Engineer: The target is a bacterial DinB-like domain-containing protein, and the site mixes aromatic and methionine side chains with polar groups and exposed loop backbone. How does a 67-residue minibinder cover the greasy parts while satisfying the polar ones?

Target: MTQRQADEFLFRIDQLTVDHKPSFGKMNVHQMVCHCTDFFRMAKGTKKAKEYGVVNQDTIKSLAKAGKPTPTPKGFGQVEGDGTKPTDFEKDRGILKDSLLEFSKLPIDFDFAPHPYFGEMKYSAWTSLAAYHMNHHLEQFNV

Starting binder: SEMAELLAELTDEEQEEFLKIVFKVFPRMFGDLFAPEEISPEARAEFFRRVLARLREFVERVRRRRQ

The predicted pose of the binder on its target:
């Protein structure tokens, strides 16, 4: 992620207010802020995702056959997952900004944690995924 | 997993190239991956099946390029 990209994201994050409404999805703006912070923690390995959709296929088939709900992978989900819960909006937004800025300064040879679905990814892949993810959620809230 | 093994065959630049294809083809669903309450387990499984199929094709193209 270039410093220019990071600065643009920081500016867009500053436009968020506690009253922003999503164009799509189930998270409120505060939950989205905490969710995005958890992405950067996952990349560095300081918060590990418990489950992202690696569910035993035989288990899924058995539950579906019995007419029972299939398990939803929880990961860093804000409602049912291990996502960092909202506390104070200004504080949590500040933590997101700090996390993004820190991520943007990681060296090209940084030892990223394995992605729960993709496994080992290198610098350009991680930074492209980070920019995509951040942009997706900022667009979700029209900033 | 097959996803991880195939991705590990790619260079950093090739991994980025592949991810940009996925972003273009699935512009919303990939973003929702990290918020699992946003998609059903069935839709998630379908998404990953489609991504894996594209990764298989992409890796084959890369293998041919290296020859």
């Amino acid at each position: 992620m270039t410093q220019r990209q990071a600065d643009e994201f920081l500016f867009r994050i500053d436009q968020l207010t506690v009253d922003h409404k999503p164009s799509f999805g189930k998270m409120n703006v505060h939950q989205m802020v905490c969710h995005c912070t958890d992405f950067f923690r996952m990349a560095k390995g300081t918060k590990k995702a418990k489950e992202y959709g690696v569910v035993n296929q035989d288990t899924i088939k058995s539950l579906a056959k019995a007419g029972k709900p299939t398990p939803t992978p929880k990961g860093f989900g804000q409602v049912e997952g291990d996502g960092t819960k909202p506390t104070d909006f200004e504080k949590d937004r500040g933590i997101l900004k700090d996390s993004l800025l820190e991520f943007s300064k990681l060296p090209i040879d940084f030892d990223f944690a394995p992605h729960p679905y993709f496994g080992e990814m290198k610098y350009s892949a991680w930074t492209s995924l980070a920019a995509y993810h951040m942009n997706h959620h900022l667009e979700q809230f029209n900033v | 997993s097959e996803m991880a093994e195939l991705l590990a065959e790619l260079t950093d630049e090739e991994q980025e190239e592949f991810l940009k294809i996925v972003f273009k083809v699935f512009p919303r669903m990939f973003g929702d991956l990290f918020a699992p309450e946003e998609i059903s387990p069935e839709a998630r499984a379908e998404f990953f099946r489609r991504v894996l199929a594209r990764l298989r094709e992409f890796v084959e193209r890369v293998r041919r390029r290296r020859q």

Analyst: That depends on each side chain's surroundings. Every structure and binding outcome here is computed, not measured.

Engineer: What does E37R do to predicted binding?

Analyst: Decline. In the binder's loop, E37 hydrogen-bonds to the backbone of target Q78 and V79, while arginine finds no lasting partner. A carboxylate can accept bonds from backbone NH groups, which arginine cannot.

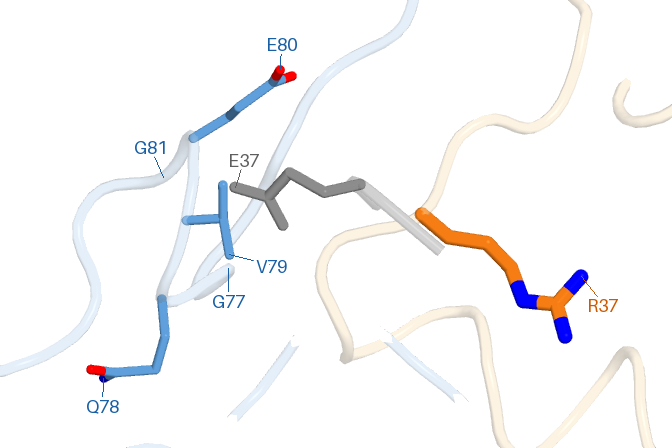
E37R beside target Q78, V79 and E80, with the old side chain gray, the new orange and target residues blue. Here and below, any dashes link polar atoms that lie close in one sampled model; some don't hold up in repeat predictions, and the text doesn't count them.

Engineer: Is K20P/F34M good or bad news for binding?

Analyst: Very bad: no reliable complex is predicted. Binder K20 only grazes target S128, while loop residue F34 rests on target M42 and H115. Proline may disrupt helix 2, but the two effects cannot be separated.

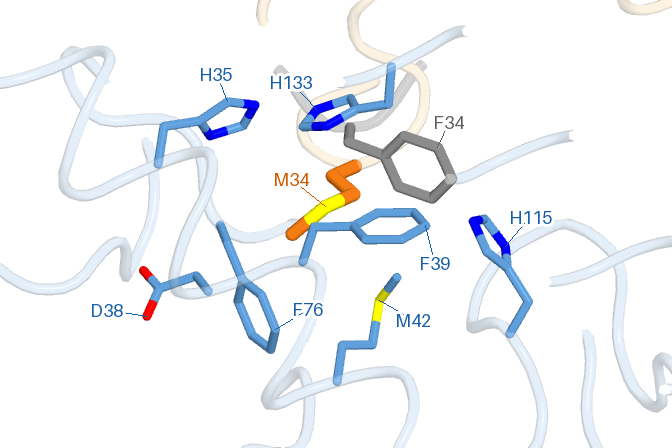
F34M near target F39, M42 and H115.

Engineer: Does D12E/F48I gain or lose affinity against the starting design?

Analyst: It gains predicted affinity and becomes the current lead. On helix 2, the longer E12 keeps its hydrogen bonds to target S124 and trades the backbone of A125 for that of Y123. On helix 4, I48 retains target Y117 and adds V54. Either change could be responsible.

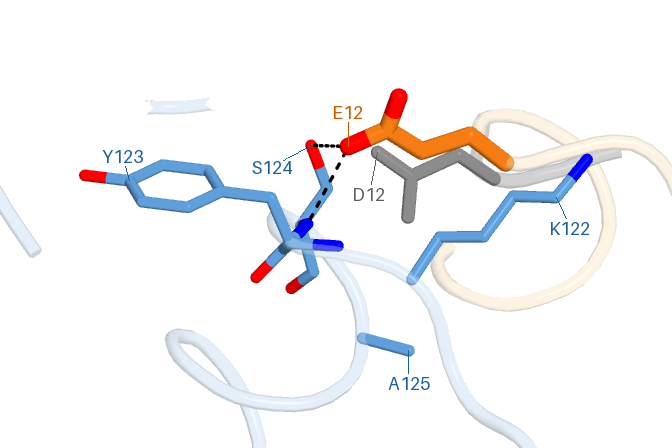
D12E beside target K122, Y123, S124 and A125.

Engineer: How does Q15E affect affinity?

Analyst: It lowers it in the prediction. Binder Q15, on helix 2, hydrogen-bonds to the backbone of target K122. Glutamate keeps a bond there and adds a salt bridge, but binder L7 loses target M121 and binder L19 loses F118. The charge may not repay that lost packing.

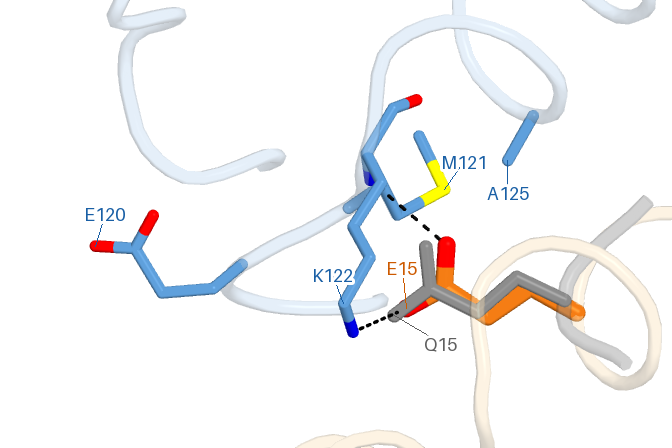
Q15E near target M121, K122 and A125.

Engineer: Does E16D strengthen or weaken the complex?

Analyst: It is predicted to weaken it. Both acids, on helix 2, touch target S124 and hydrogen-bond to S128, so the contacts don't explain this. Aspartate's poorer fit in helices might.

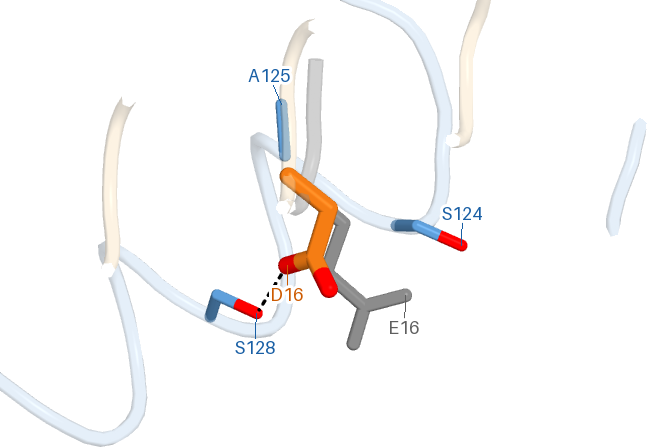
E16D beside target S124 and S128.

Engineer: Sum up the predicted effect of L33K.

Analyst: A steep decline. Binder L33, in the loop, lies against target Y117, which lysine hardly reaches. Binder E38 also loses its bond to target K26. The aromatic ring probably suits a nonpolar neighbor better than a charged one.

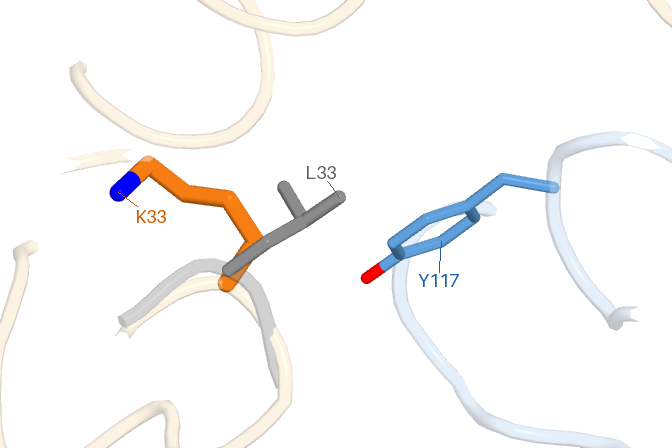
L33K beside target Y117.

Engineer: Is Q15M good or bad news?

Analyst: Very bad, with no trustworthy binding pose predicted. Methionine is similar in length to glutamine but lacks the amide that bonds to target K122's backbone, which may be the cause.

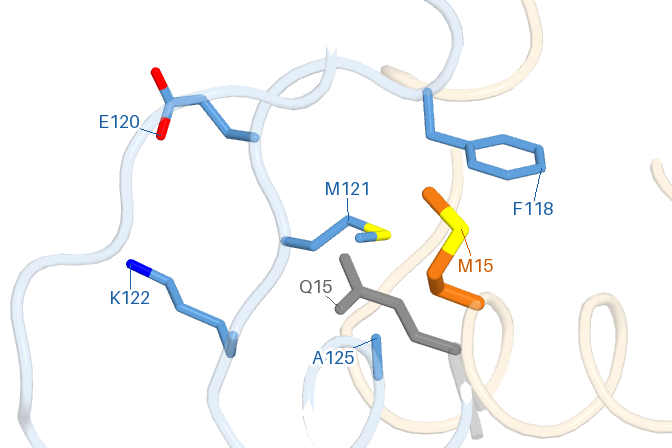
Q15M near target E120, M121 and K122.

Engineer: Does L7M gain or lose affinity against the current lead?

Analyst: It gains in the model and is carried forward. On helix 1, both side chains cover target F118 and M121, but flexible methionine may let its neighbors settle. Binder M3 now reaches target Y117, binder Q15 bonds to the E120 backbone, and binder D32 leans on H136.

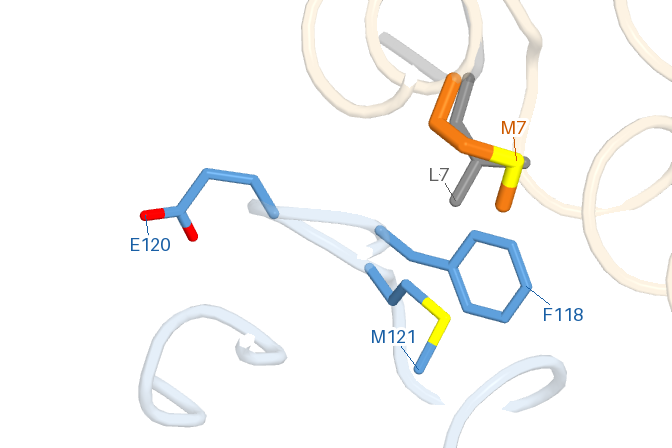
L7M against target F118 and M121.

Engineer: What happens to affinity with E16G/L33F?

Analyst: It is expected to fall. G16 gives up the bond to target S128, while F33 still meets target Y117 and binder D32 loses its bond to H136. Glycine could loosen the helix or the bulkier ring could shift the loop; neither is isolated.

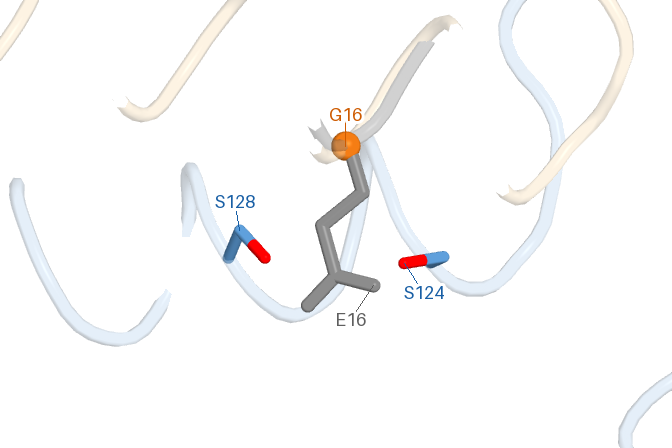
E16G near target S124 and S128.

Engineer: Does E12L strengthen or weaken the complex?

Analyst: It greatly weakens the modelled complex. Leucine still touches target K122 and S124, but only its backbone can hydrogen-bond to S124. Binder F34 also slips off target M42 and Y52. The carboxylate seems to help anchor helix 2.

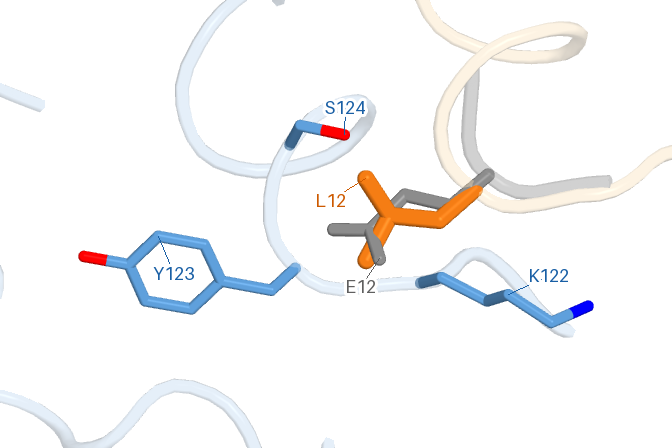
E12L beside target K122, Y123 and S124.

Engineer: What is the predicted effect of E16L?

Analyst: Negligible, so the lead stays. Leucine trades the bond to target S128 for packing on S124. That bond looks dispensable, and given the aspartate result, a helix-friendly side chain may matter more.

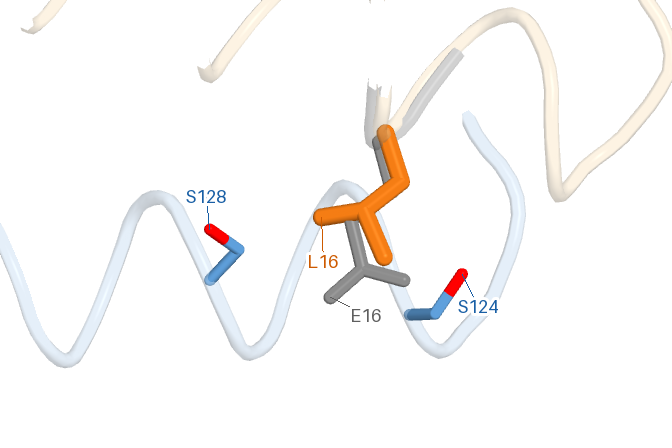
E16L beside target S124 and S128.

Engineer: Is F34L good or bad news?

Analyst: Good news for predicted binding, and it becomes the current lead. In the binder's loop, F34 touches target M42, Y52, H115, P116 and Y117. Leucine keeps M42 and exchanges the rest for F39 and F76, while binder P36 gains target P73. The smaller side chain may fit this hydrophobic pocket better.

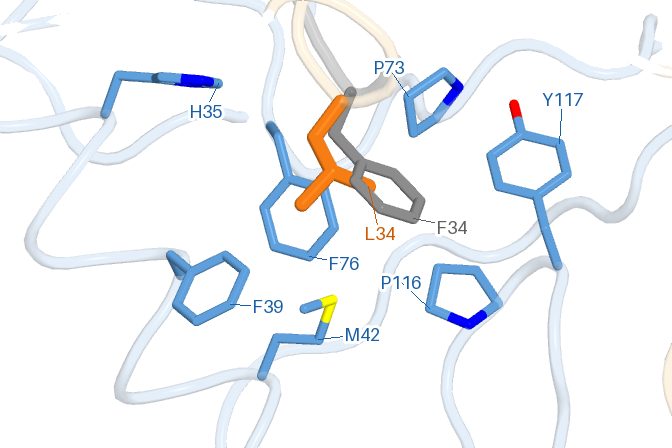
F34L among target F39, M42 and F76.

Engineer: Does A43E gain or lose affinity?

Analyst: Neither; computed affinity is about the same, and the lead keeps alanine. Neither residue at this helix 4 position makes steady contact with the target.

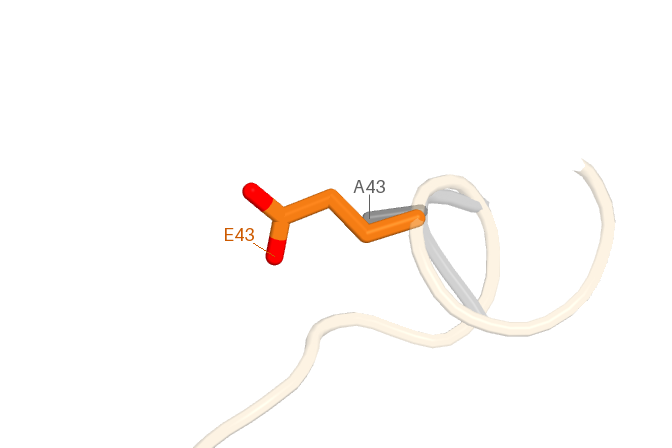
A43E, with no target residue close enough to draw.

Engineer: How does L19R/A35E affect affinity?

Analyst: It is predicted to lower it sharply, leaving no dependable pose. Binder L19, on helix 2, sits against target F118 and A125, while loop residue A35 brushes target M27, H35 and P73. Either new charge could be unwelcome, though arginine on that nonpolar patch is a natural suspect.

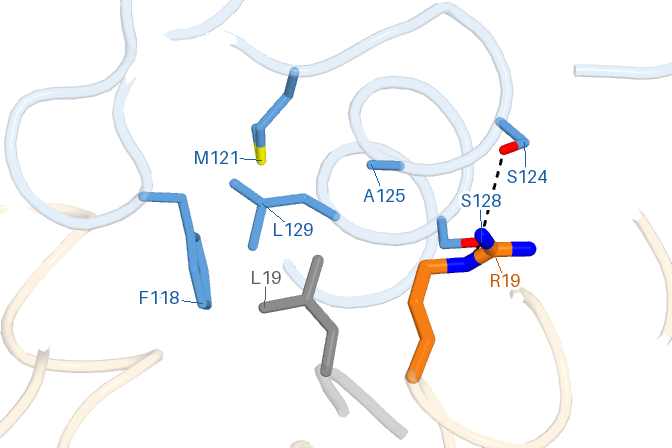
L19R near target F118, A125 and L129.

Engineer: Does D32L/L33F strengthen or weaken the complex?

Analyst: It weakens it in the prediction. On helix 3, leucine abandons D32's hydrogen bond to target H136, and F33 leaves Y117 to skim H115 and F118. Both pairs containing L33F fare worse, but it never appears alone, so blame is uncertain.

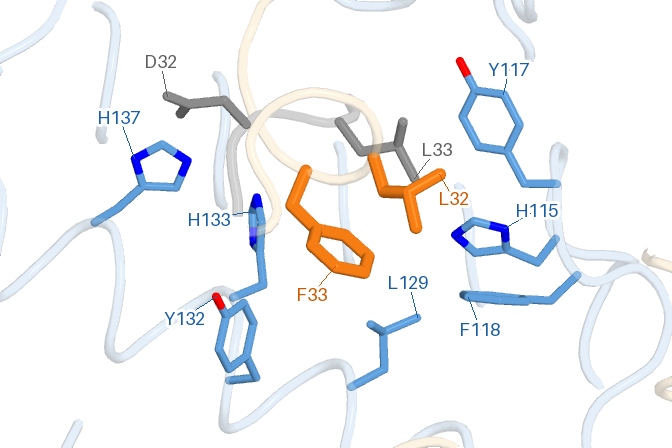
D32L/L33F near target H115, Y117, F118 and Y132.

Engineer: Briefly, what does Q15H do to predicted binding?

Analyst: It brings a large decline. Histidine still touches target M121 but loses the backbone bonds to E120 and K122. With glutamate and methionine also faring worse, this spot seems to need a flexible, neutral amide.

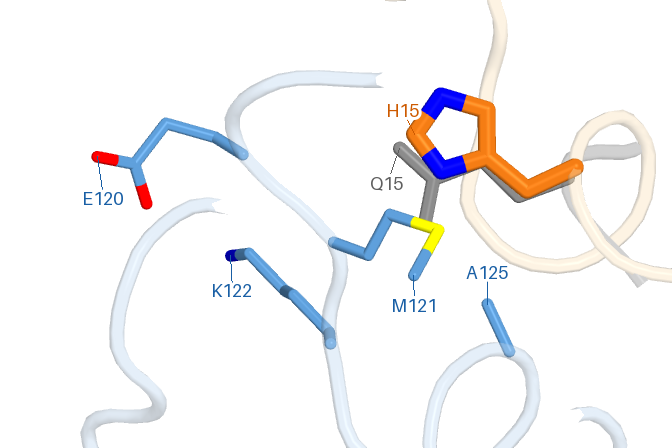
Q15H beside target E120, M121 and K122.

Engineer: Is E38P/R49L good or bad news?

Analyst: Very bad for predicted binding. Binder E38, in the loop, hydrogen-bonds to the backbone of target K26 and M27, whereas proline holds no contact. On helix 4, L49 reaches target Q57, I60 and K61, where arginine had no steady partner. Losing the loop anchor may outweigh that packing, but the changes come together.

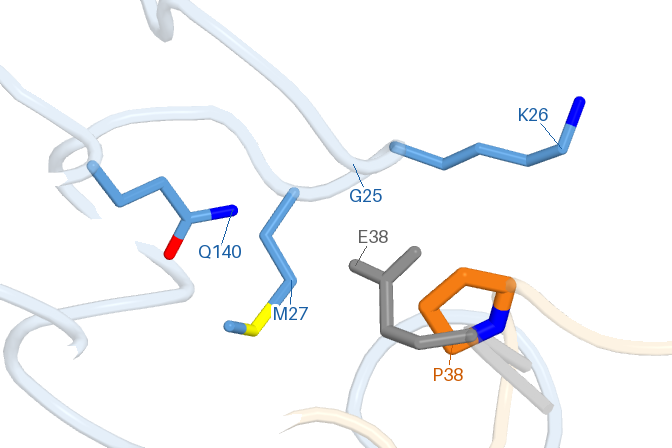
E38P near target G25, K26 and M27.

Engineer: Which design is best overall?

Analyst: The one carrying L7M/D12E/F34L/F48I. It is predicted to bind far better than the start, with a confidently modelled interface.

Final binder: SEMAELMAELTEEEQEEFLKIVFKVFPRMFGDLLAPEEISPEARAEFIRRVLARLREFVERVRRRRQ

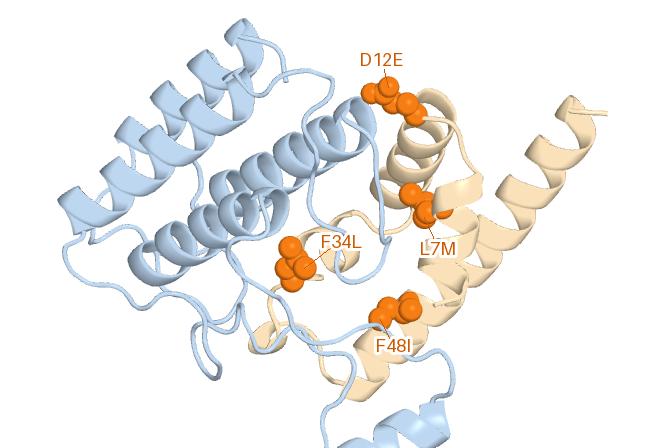
The final complex, with the target pale blue, the binder pale orange and changed side chains as orange spheres.

Engineer: What does this target want from a binder?

Analyst: The predictions favor nonpolar cover for its hydrophobic patches: binder M7 and L19 on target F118, L33 and I48 on Y117, and L34 among F39, M42 and F76. Binder F23 and F30 cover target L129 and Y132, though no round varies them.

They also favor polar anchors: an acid at binder position 12 for target S124, glutamine at 15 for the E120 and K122 backbone, and glutamate at 37 beside V79. Binder D32 at target H136 and E38 at the K26 and M27 backbone look worth keeping, on evidence from paired changes only.

Binder position 43 tolerates glutamate, and 16 tolerates leucine but not aspartate. The predictions disfavor lysine at 33, arginine at 37, leucine at 12 and every replacement tried at 15, even one that adds a salt bridge. Less certainly, they discourage proline or glycine in helix 2 and a charge at 19.